# Side-chain chemistry of a minibinder for a staphylococcal DUF1433 protein

The site on this DUF1433 domain-containing protein from Staphylococcus poses a mixed chemical problem. Strand backbone needs hydrogen-bond partners, prolines and aromatic rings offer nonpolar surface, and charged groups lie among them. A 94-residue minibinder must accommodate all of these at once.

Target sequence: MHKHKKDKYIETQKARIDLYFKYNLKNYNSLQITNTYKTPMGGYFISGHINNDKRYYFDAHISSIESYQFNGNLGFNPKTLEKLFYHPDPAKQLKPNDIIKHEHLNKQDYEAEPPIIWGF

Starting binder: DDFEYTQFLYDEDGKLYRLIITKDGVRIFKYDDDFKKLILVRFVQFEDPLKVYYDDDDDDDDDEDNLKVEMDEDGIVYLYFPNEDEPIAITILN

Predicted complex (target, then binder):
């Protein structure tokens, strides 16, 4: 069931991105995912924007470094999205792993096994 | 200053870098101990200025034309440009 497993994985990473933006951005209202790209190294980019406004675009990167769960490796438009951070200092920003732990959230809602990498 | 892309990059040890891409090149910075200043650790200058890489017109069907950035376990940063077959690889660890 590769499609079901991939869909579940992407949905859990979307939940982690939503959690990250909810805790770190001012005026965050909604999340739009526009693209998912699997890299040759077996990682993922999940791309989109917030608040139905394409000027606030981002690319969430997920790789083996964070055990294939999105944890703050983010590309974005510095002229728009960056200005929404409560803390412009990234060391003071909350990572999804820390938010899940400190808020006692259910890991099953935010973590999933990535699809089988064999055959990339 | 018409194009700028920023990426937070965390290495395996949790050390934070900031990558800034403009049309003239890629700059990779680390933060100082107080997280108040960016210290340039790599600059790769492009031979030709980059064309616009984000789409600010109304055509959102070109959403696959975005720059992508990733870092591997060895601290090599890969840049995937939409119209290039091969990524650019940048080493930040000496």
């Amino acid at each position: 069931m590769h499609k079901h497993k991939k869909d579940k994985y992407i949905e859990t990473q979307k939940a982690r991105i939503d959690l990250y933006f909810k805790y770190n951005l001012k005026n965050y209202n909604s999340l739009q995912i526009t693209n998912t790209y699997k890299t040759p190294m077996g990682g993922y980019f999940i791309s989109g924007h917030i608040n139905n406004d394409k000027r606030y675009y981002f690319d969430a990167h997920i790789s083996s470094i964070e055990s294939y769960q999105f944890n703050g490796n983010l590309g974005f438009n510095p002229k728009t999205l960056e200005k929404l951070f409560y803390h412009p200092d990234p060391a003071k920003q909350l990572k999804p792993n820390d938010i899940i732990k400190h808020e006692h959230l259910n890991k099953q809602d935010y973590e999933a096994e990535p699809p089988i990498i064999w055959g990339f | 200053d018409d194009f700028e892309y920023t990426q937070f990059l965390y290495d395996e040890d949790g050390k934070l870098y900031r990558l800034i891409i403009t049309k003239d090149g890629v700059r990779i910075f680390k933060y100082d101990d107080d997280f108040k200043k960016l210290i340039l650790v790599r600059f790769v200058q492009f031979e030709d200025p980059l064309k616009v890489y984000y789409d600010d017109d109304d055509d959102d069907d070109d959403d696959e034309d975005n720059l992508k950035v990733e870092m591997d376990e060895d601290g090599i940063v890969y840049l995937y440009f939409p119209n290039e077959d091969e990524p650019i690889a940048i080493t930040i660890l000496n």

All structures and binding effects here are computed predictions, not measurements. Every substitution is in the binder, and each mutant is built on and compared with the current lead, initially the starting design.

## p.Asp2Glu

Binder Asp2, in the opening loop, hydrogen-bonds through its backbone to target Lys79. Should p.Asp2Glu be adopted, the target is predicted to be held about equally tightly, so the lead stands. Glu2 keeps the bond, which presumably depends little on side-chain length.

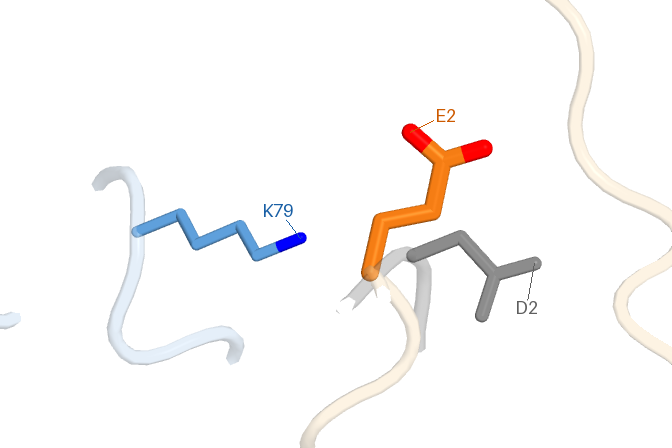
Close-up of p.Asp2Glu near target Lys79, with the old side chain gray, the new one orange and target residues blue. Here and below, any dashes link polar atoms that lie close in one sampled model; a bond that most other predictions lack is treated as absent in the text.

## p.Asp61Phe and p.Asp63Pro

Both sit in an acidic binder loop, where Asp61 has no consistent partner and Asp63 grazes target Thr34 and Asn35. With the pair introduced, predicted affinity rises, and this mutant becomes the current lead. Pro63 rests against target Tyr57, while Phe61 finds no stable contact and binder Phe8 loses target Pro90 and Gln93. A stiffer, less charged loop may help, but neither substitution is isolated.

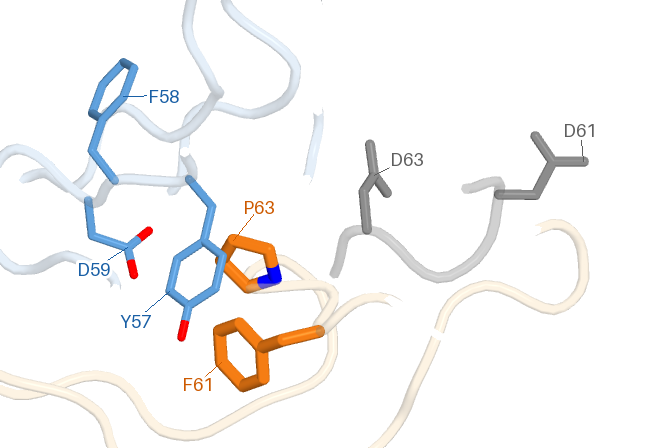
p.Asp63Pro and p.Asp61Phe with target Tyr57, Phe58 and Asp59, the old binder superposed on the new pose.

## p.Phe3Tyr

Binder Phe3, just before the first strand, only brushes target Tyr57. Computationally, p.Phe3Tyr leaves a far weaker binder, and it is dropped. The mutant cannot be placed reliably on the target. So slight a contact does not explain why an added hydroxyl costs so much.

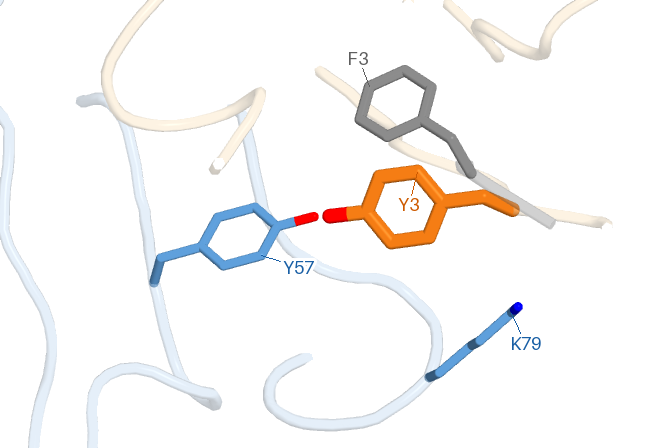
p.Phe3Tyr near target Tyr57 and Lys79, overlaid on the earlier pose.

## p.Phe8Met

Binder Phe8, in the first strand, pairs its backbone with target Leu74 and lays its ring against target Phe76. Should p.Phe8Met be adopted, the target is expected to be held far more weakly, so the lead stays. No dependable binding arrangement emerges. Methionine is hydrophobic but flexible, and may brace this strand pairing poorly.

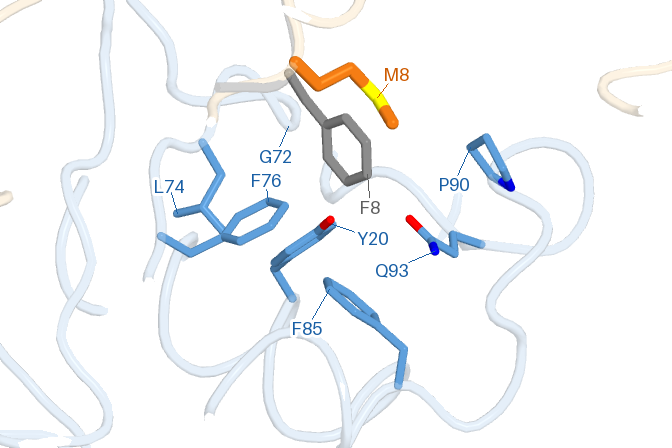
p.Phe8Met overlaid on the earlier pose, among target residues including Leu74, Phe76 and Pro90.

## p.Tyr10Arg, p.Arg18Trp and p.Met71Tyr

Binder Tyr10 lies against target Gly72 and Lys95, with a backbone hydrogen bond to target Asn73. Binder Arg18, in the second strand, forms a salt bridge with target Glu82, and binder Met71 skims target His61, Ser63 and Ile65. With these substitutions introduced, predicted affinity falls sharply, and they are discarded. The complex becomes uncertain. Tryptophan cannot supply the salt bridge, and arginine would bring positive charge near target Lys95, but the blame cannot be apportioned.

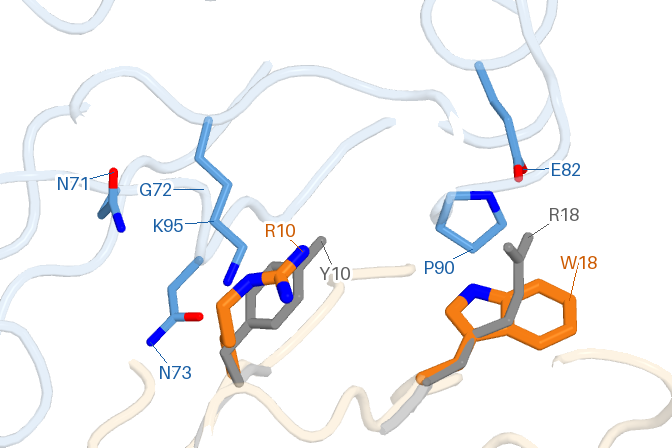
p.Tyr10Arg and p.Arg18Trp overlaid on the earlier pose, with target residues including Gly72, Glu82 and Lys95.

## p.Phe8Ile

Binder Phe8 still adjoins target Phe76 and pairs with the backbone of target Leu74. p.Phe8Ile leaves a far stronger predicted binder, which becomes the current lead.

Ile8 keeps both contacts and reaches target Pro90. Binder Thr6 trades target Pro78 for a hydrogen bond to target Glu82, and binder Gln7 shifts its hydrogen bond from the backbone of target Gly75 to that of Leu74. Isoleucine branches at its beta carbon and favors strands. That compact, restricted shape may explain why it outperforms both the bulkier phenylalanine and the flexible methionine.

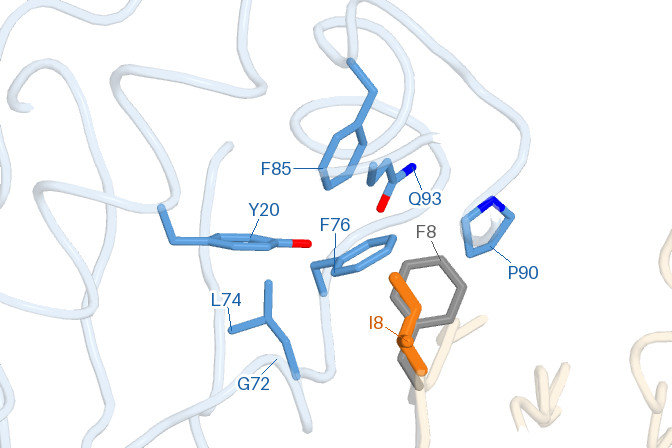
p.Phe8Ile among target residues including Leu74, Phe76 and Pro90.

## p.Leu38His, p.Leu67Val and p.Phe81Val

Binder Leu38, in the fourth strand, touches target Pro90. In the binder's loops, Leu67 grazes target Asp59 and Phe81 has no regular partner. Should all three be adopted, the target is predicted to be held more tightly, making this mutant the current lead.

His38 retains target Pro90 and hydrogen-bonds to target Asp89, while binder Arg18 also meets that proline. Neither valine adds a contact. Histidine plausibly suits a proline beside a carboxylate, offering both a flat ring and a hydrogen-bond donor, though its contribution is not isolated.

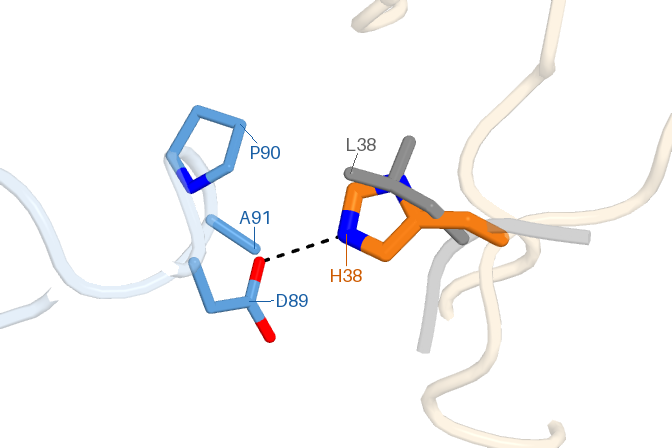
p.Leu38His beside target Asp89, Pro90 and Ala91.

## p.Glu4Lys, p.Asp56Leu and p.Asp65Lys

Among these binder loop residues, Glu4 touches target Pro78, Asp56 touches target Arg55, and Asp65 has no lasting contact. With the set introduced, computed affinity drops steeply, and the lead is retained. No trustworthy pose remains. Removing three acids while adding two lysines could weaken attraction to nearby basic target residues, but this is conjecture.

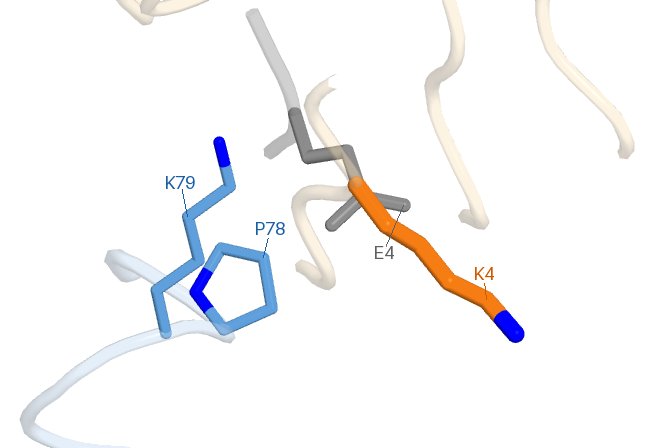
p.Glu4Lys near target Pro78 and Lys79, overlaid on the earlier pose.

## p.Leu9Val, p.Tyr10Thr and p.Arg18Gln

Binder Leu9 brushes target Asn73, binder Tyr10 covers target Gly72 and Lys95, and binder Arg18 engages target Glu82 and Pro90. The combination leaves a far weaker predicted binder and is rejected. Its placement is again unreliable. Threonine lacks the ring's surface and glutamine lacks the charge for a salt bridge, so either loss could matter.

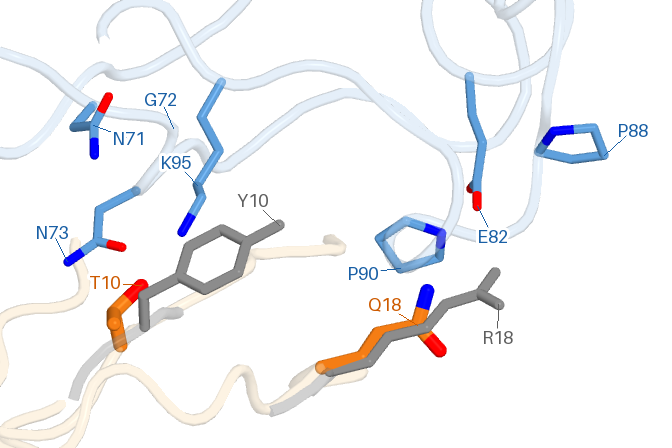
p.Tyr10Thr and p.Arg18Gln overlaid on the earlier pose, with target residues including Gly72, Glu82 and Lys95.

## p.Glu4Lys and p.Glu64Asp

Binder Glu4 leans on target Pro78, and binder Glu64 hydrogen-bonds from its loop to target Thr34 and Asn35. Should both substitutions be adopted, the modelled hold on the target stays about the same, as does the lead. Lys4 still meets the proline, probably through its methylene groups. The shorter Asp64 reaches only target Thr34, and binder Glu70 loses its hydrogen bond to target His61, apparently at little cost.

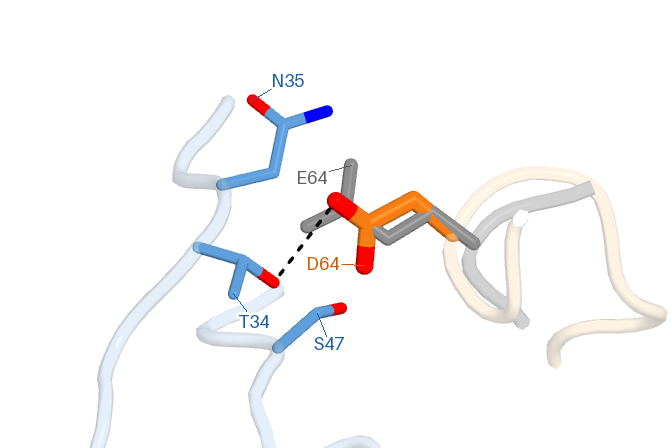
p.Glu64Asp beside target Thr34, Asn35 and Ser47.

## p.Tyr5Phe, p.Lys68Ile and p.Glu70Arg

Binder Tyr5 contacts target Tyr57, Gly75 and Phe76 and hydrogen-bonds to target Asp59. In the binder's fifth strand, Lys68 lies along target Tyr37 and Phe45 and forms a salt bridge with that same aspartate, while Glu70 hydrogen-bonds to target Thr39 and His61. With these substitutions introduced, predicted affinity falls a long way, and none is kept.

Phe5 preserves the ring contacts, Ile68 keeps only target Phe45, and Arg70 bonds instead to the backbone of target Met41 and Gly42. Target Asp59 thus loses both polar partners, which may be costly, although the charge reversal at binder position 70 could also contribute.

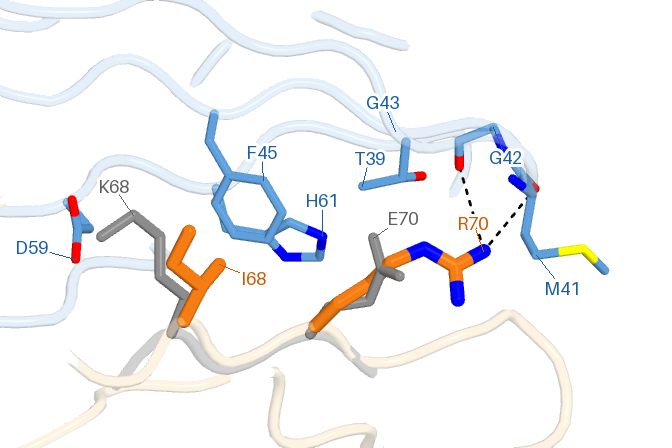
p.Glu70Arg and p.Lys68Ile with target residues including Thr39, Phe45, Asp59 and His61.

## p.Tyr54Asp and p.Asn66Ile

In the binder's loops, Tyr54 hydrogen-bonds to target Asn77 and Asn66 to target Tyr57. The pair leaves an about equally good predicted binder and is not carried forward. Asp54 disengages, but binder Asp55 takes over target Asn77, and Ile66 stays against target Tyr57. This compensation may explain the tie. Binder Tyr5 also loses its bond to target Asp59, suggesting that this bond is dispensable.

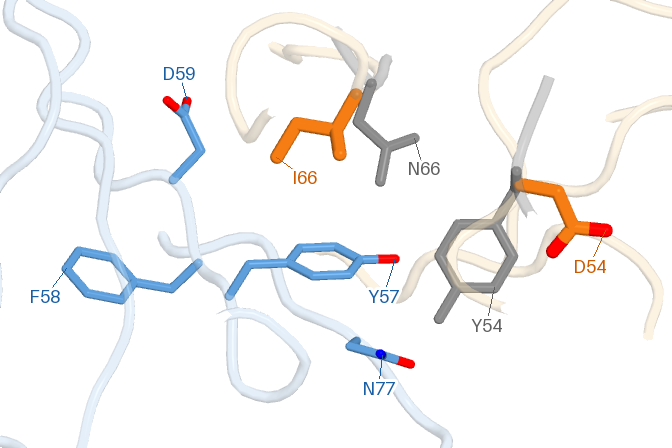
p.Asn66Ile and p.Tyr54Asp with target Tyr57, Phe58, Asp59 and Asn77.

## p.Leu9Tyr, p.Tyr10Arg and p.Glu70Ser

Binder Leu9 skims target Asn73, binder Tyr10 sits against target Gly72 and Lys95, and binder Glu70 spans target Thr39, Met41 and His61. Should these substitutions be adopted, the target is expected to be held more weakly, so the lead stands.

Tyr9 settles against target Asn73. Arg10 hydrogen-bonds to the backbone of target Gly72 and Pro90 but sits near the like charge of target Lys95. Ser70 retains only a touch on target His61. Repulsion and lost hydrogen bonds plausibly outweigh the gains.

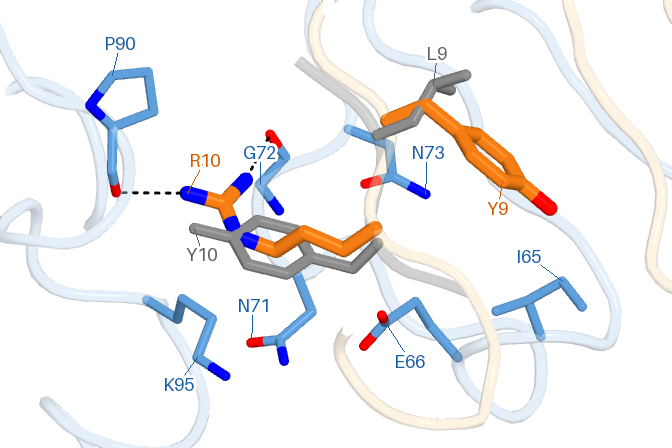
p.Tyr10Arg and p.Leu9Tyr with target residues including Gly72, Asn73, Pro90 and Lys95.

## p.Asp65Lys

Binder Asp65 has no persistent target partner. With p.Asp65Lys introduced, predicted affinity holds roughly steady, and the lead is unchanged. Lys65 finds no partner either, which probably explains the tolerance, though binder Asn66 no longer nestles against target Tyr57.

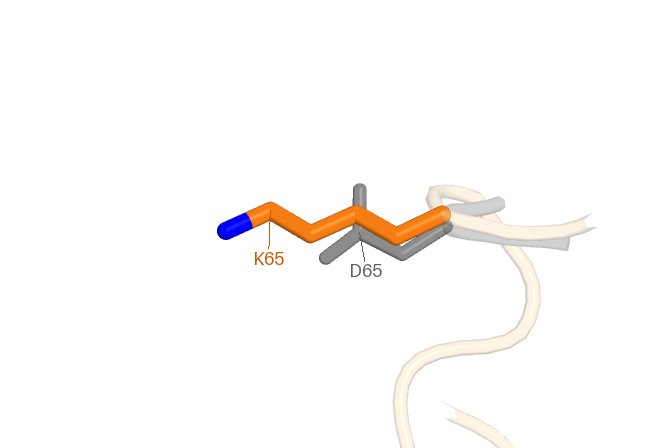
p.Asp65Lys, with no target residue close enough to draw.

## p.Asp56Leu and p.Asp59Pro

Binder Asp56 adjoins target Arg55, while binder Asp59, in the same loop, makes no sustained contact. The pair leaves a comparable predicted binder and is set aside. Leu56 keeps target Arg55, the backbone of Pro59 hydrogen-bonds to target Lys54, and binder Thr6 loses target Glu82.

p.Glu4Lys, p.Asp56Leu and p.Asp65Lys have now each appeared in a neutral mutant, so their steep predicted loss together may reflect the accumulated shift in charge.

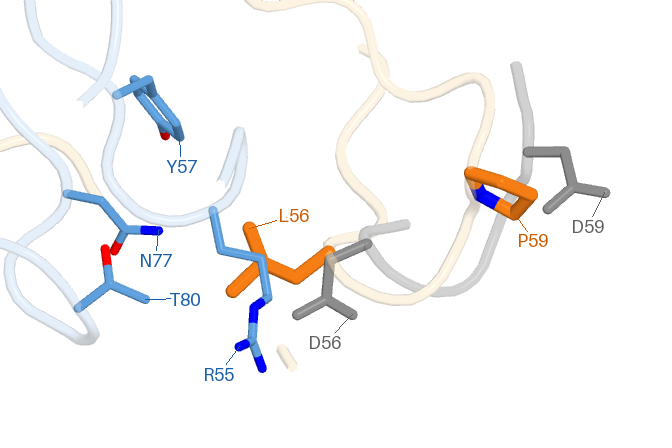
p.Asp56Leu and p.Asp59Pro with target Arg55, Tyr57, Asn77 and Thr80.

## p.Tyr5Gln, p.Gln7Glu and p.Asp72Ala

Binder Tyr5 contacts target Tyr57, Asp59, Gly75 and Phe76. Binder Gln7 hydrogen-bonds to the backbone of target Leu74, and binder Asp72 touches target Met41. Should the set be adopted, the target is predicted to be held about equally tightly, and the lead remains.

Gln5 and Ala72 make only glancing contacts, while Glu7 bonds to the backbone of target Gly75. The tyrosine ring therefore seems less essential than its contacts suggest, unless the other substitutions compensate.

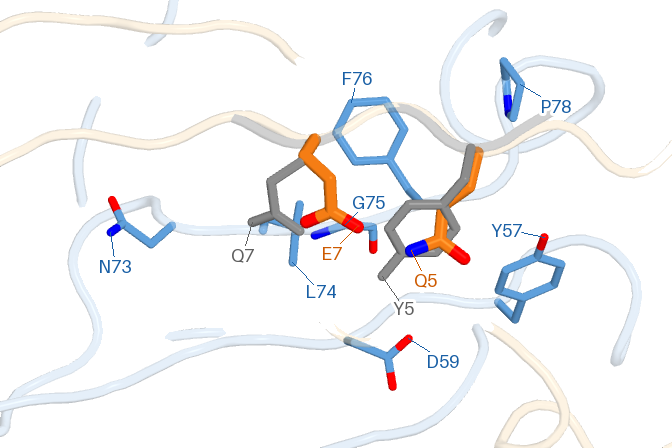
p.Tyr5Gln and p.Gln7Glu with target residues including Tyr57, Asp59, Leu74, Gly75 and Phe76.

## The final design

The best design carries p.Phe8Ile, p.Leu38His, p.Asp61Phe, p.Asp63Pro, p.Leu67Val and p.Phe81Val. It is predicted to bind far better than the start, through a confidently modelled interface in which binder Phe61 now also meets target Tyr57.

Final sequence: DDFEYTQILYDEDGKLYRLIITKDGVRIFKYDDDFKKHILVRFVQFEDPLKVYYDDDDDDFDPEDNVKVEMDEDGIVYLYVPNEDEPIAITILN

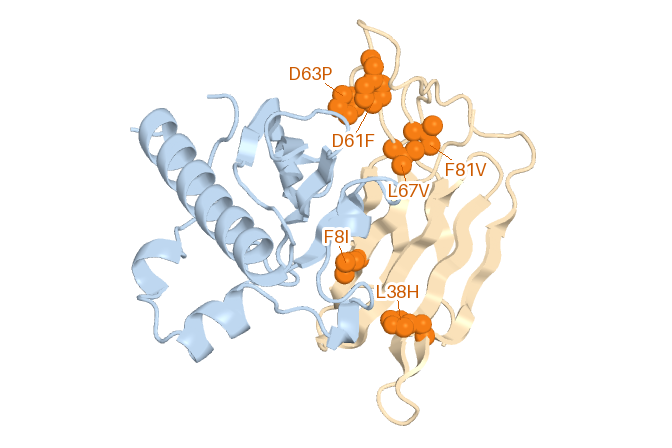
The final complex, with the target pale blue, the binder pale orange and side chains that differ from the start as orange spheres.

## What the target wants

The predictions favor a binder strand whose positions 6 and 8 pair with the backbone of target Phe76 and Leu74. The clearest side-chain preference is a compact, branched hydrophobe, isoleucine, at position 8, against target Phe76 and Pro90.

Evidence from combined substitutions is less certain. It favors binder Tyr10 beside target Lys95, a positive Arg18 at target Glu82, and a polar ring, His38, at target Asp89 and Pro90. It also supports a long, positive Lys68 at target Asp59, a hydrogen-bond-accepting Glu70 at target Thr39 and His61, and nonpolar Phe61 and Pro63 near target Tyr57.

Binder positions 2, 4, 5, 7, 54, 56, 59, 64 to 66 and 72 appear tolerant of some change. The predictions disfavor methionine at 8 and tyrosine at 3 and, more tentatively, positive charge beside target Lys95, broken salt bridges and a large positive shift across the acidic loops.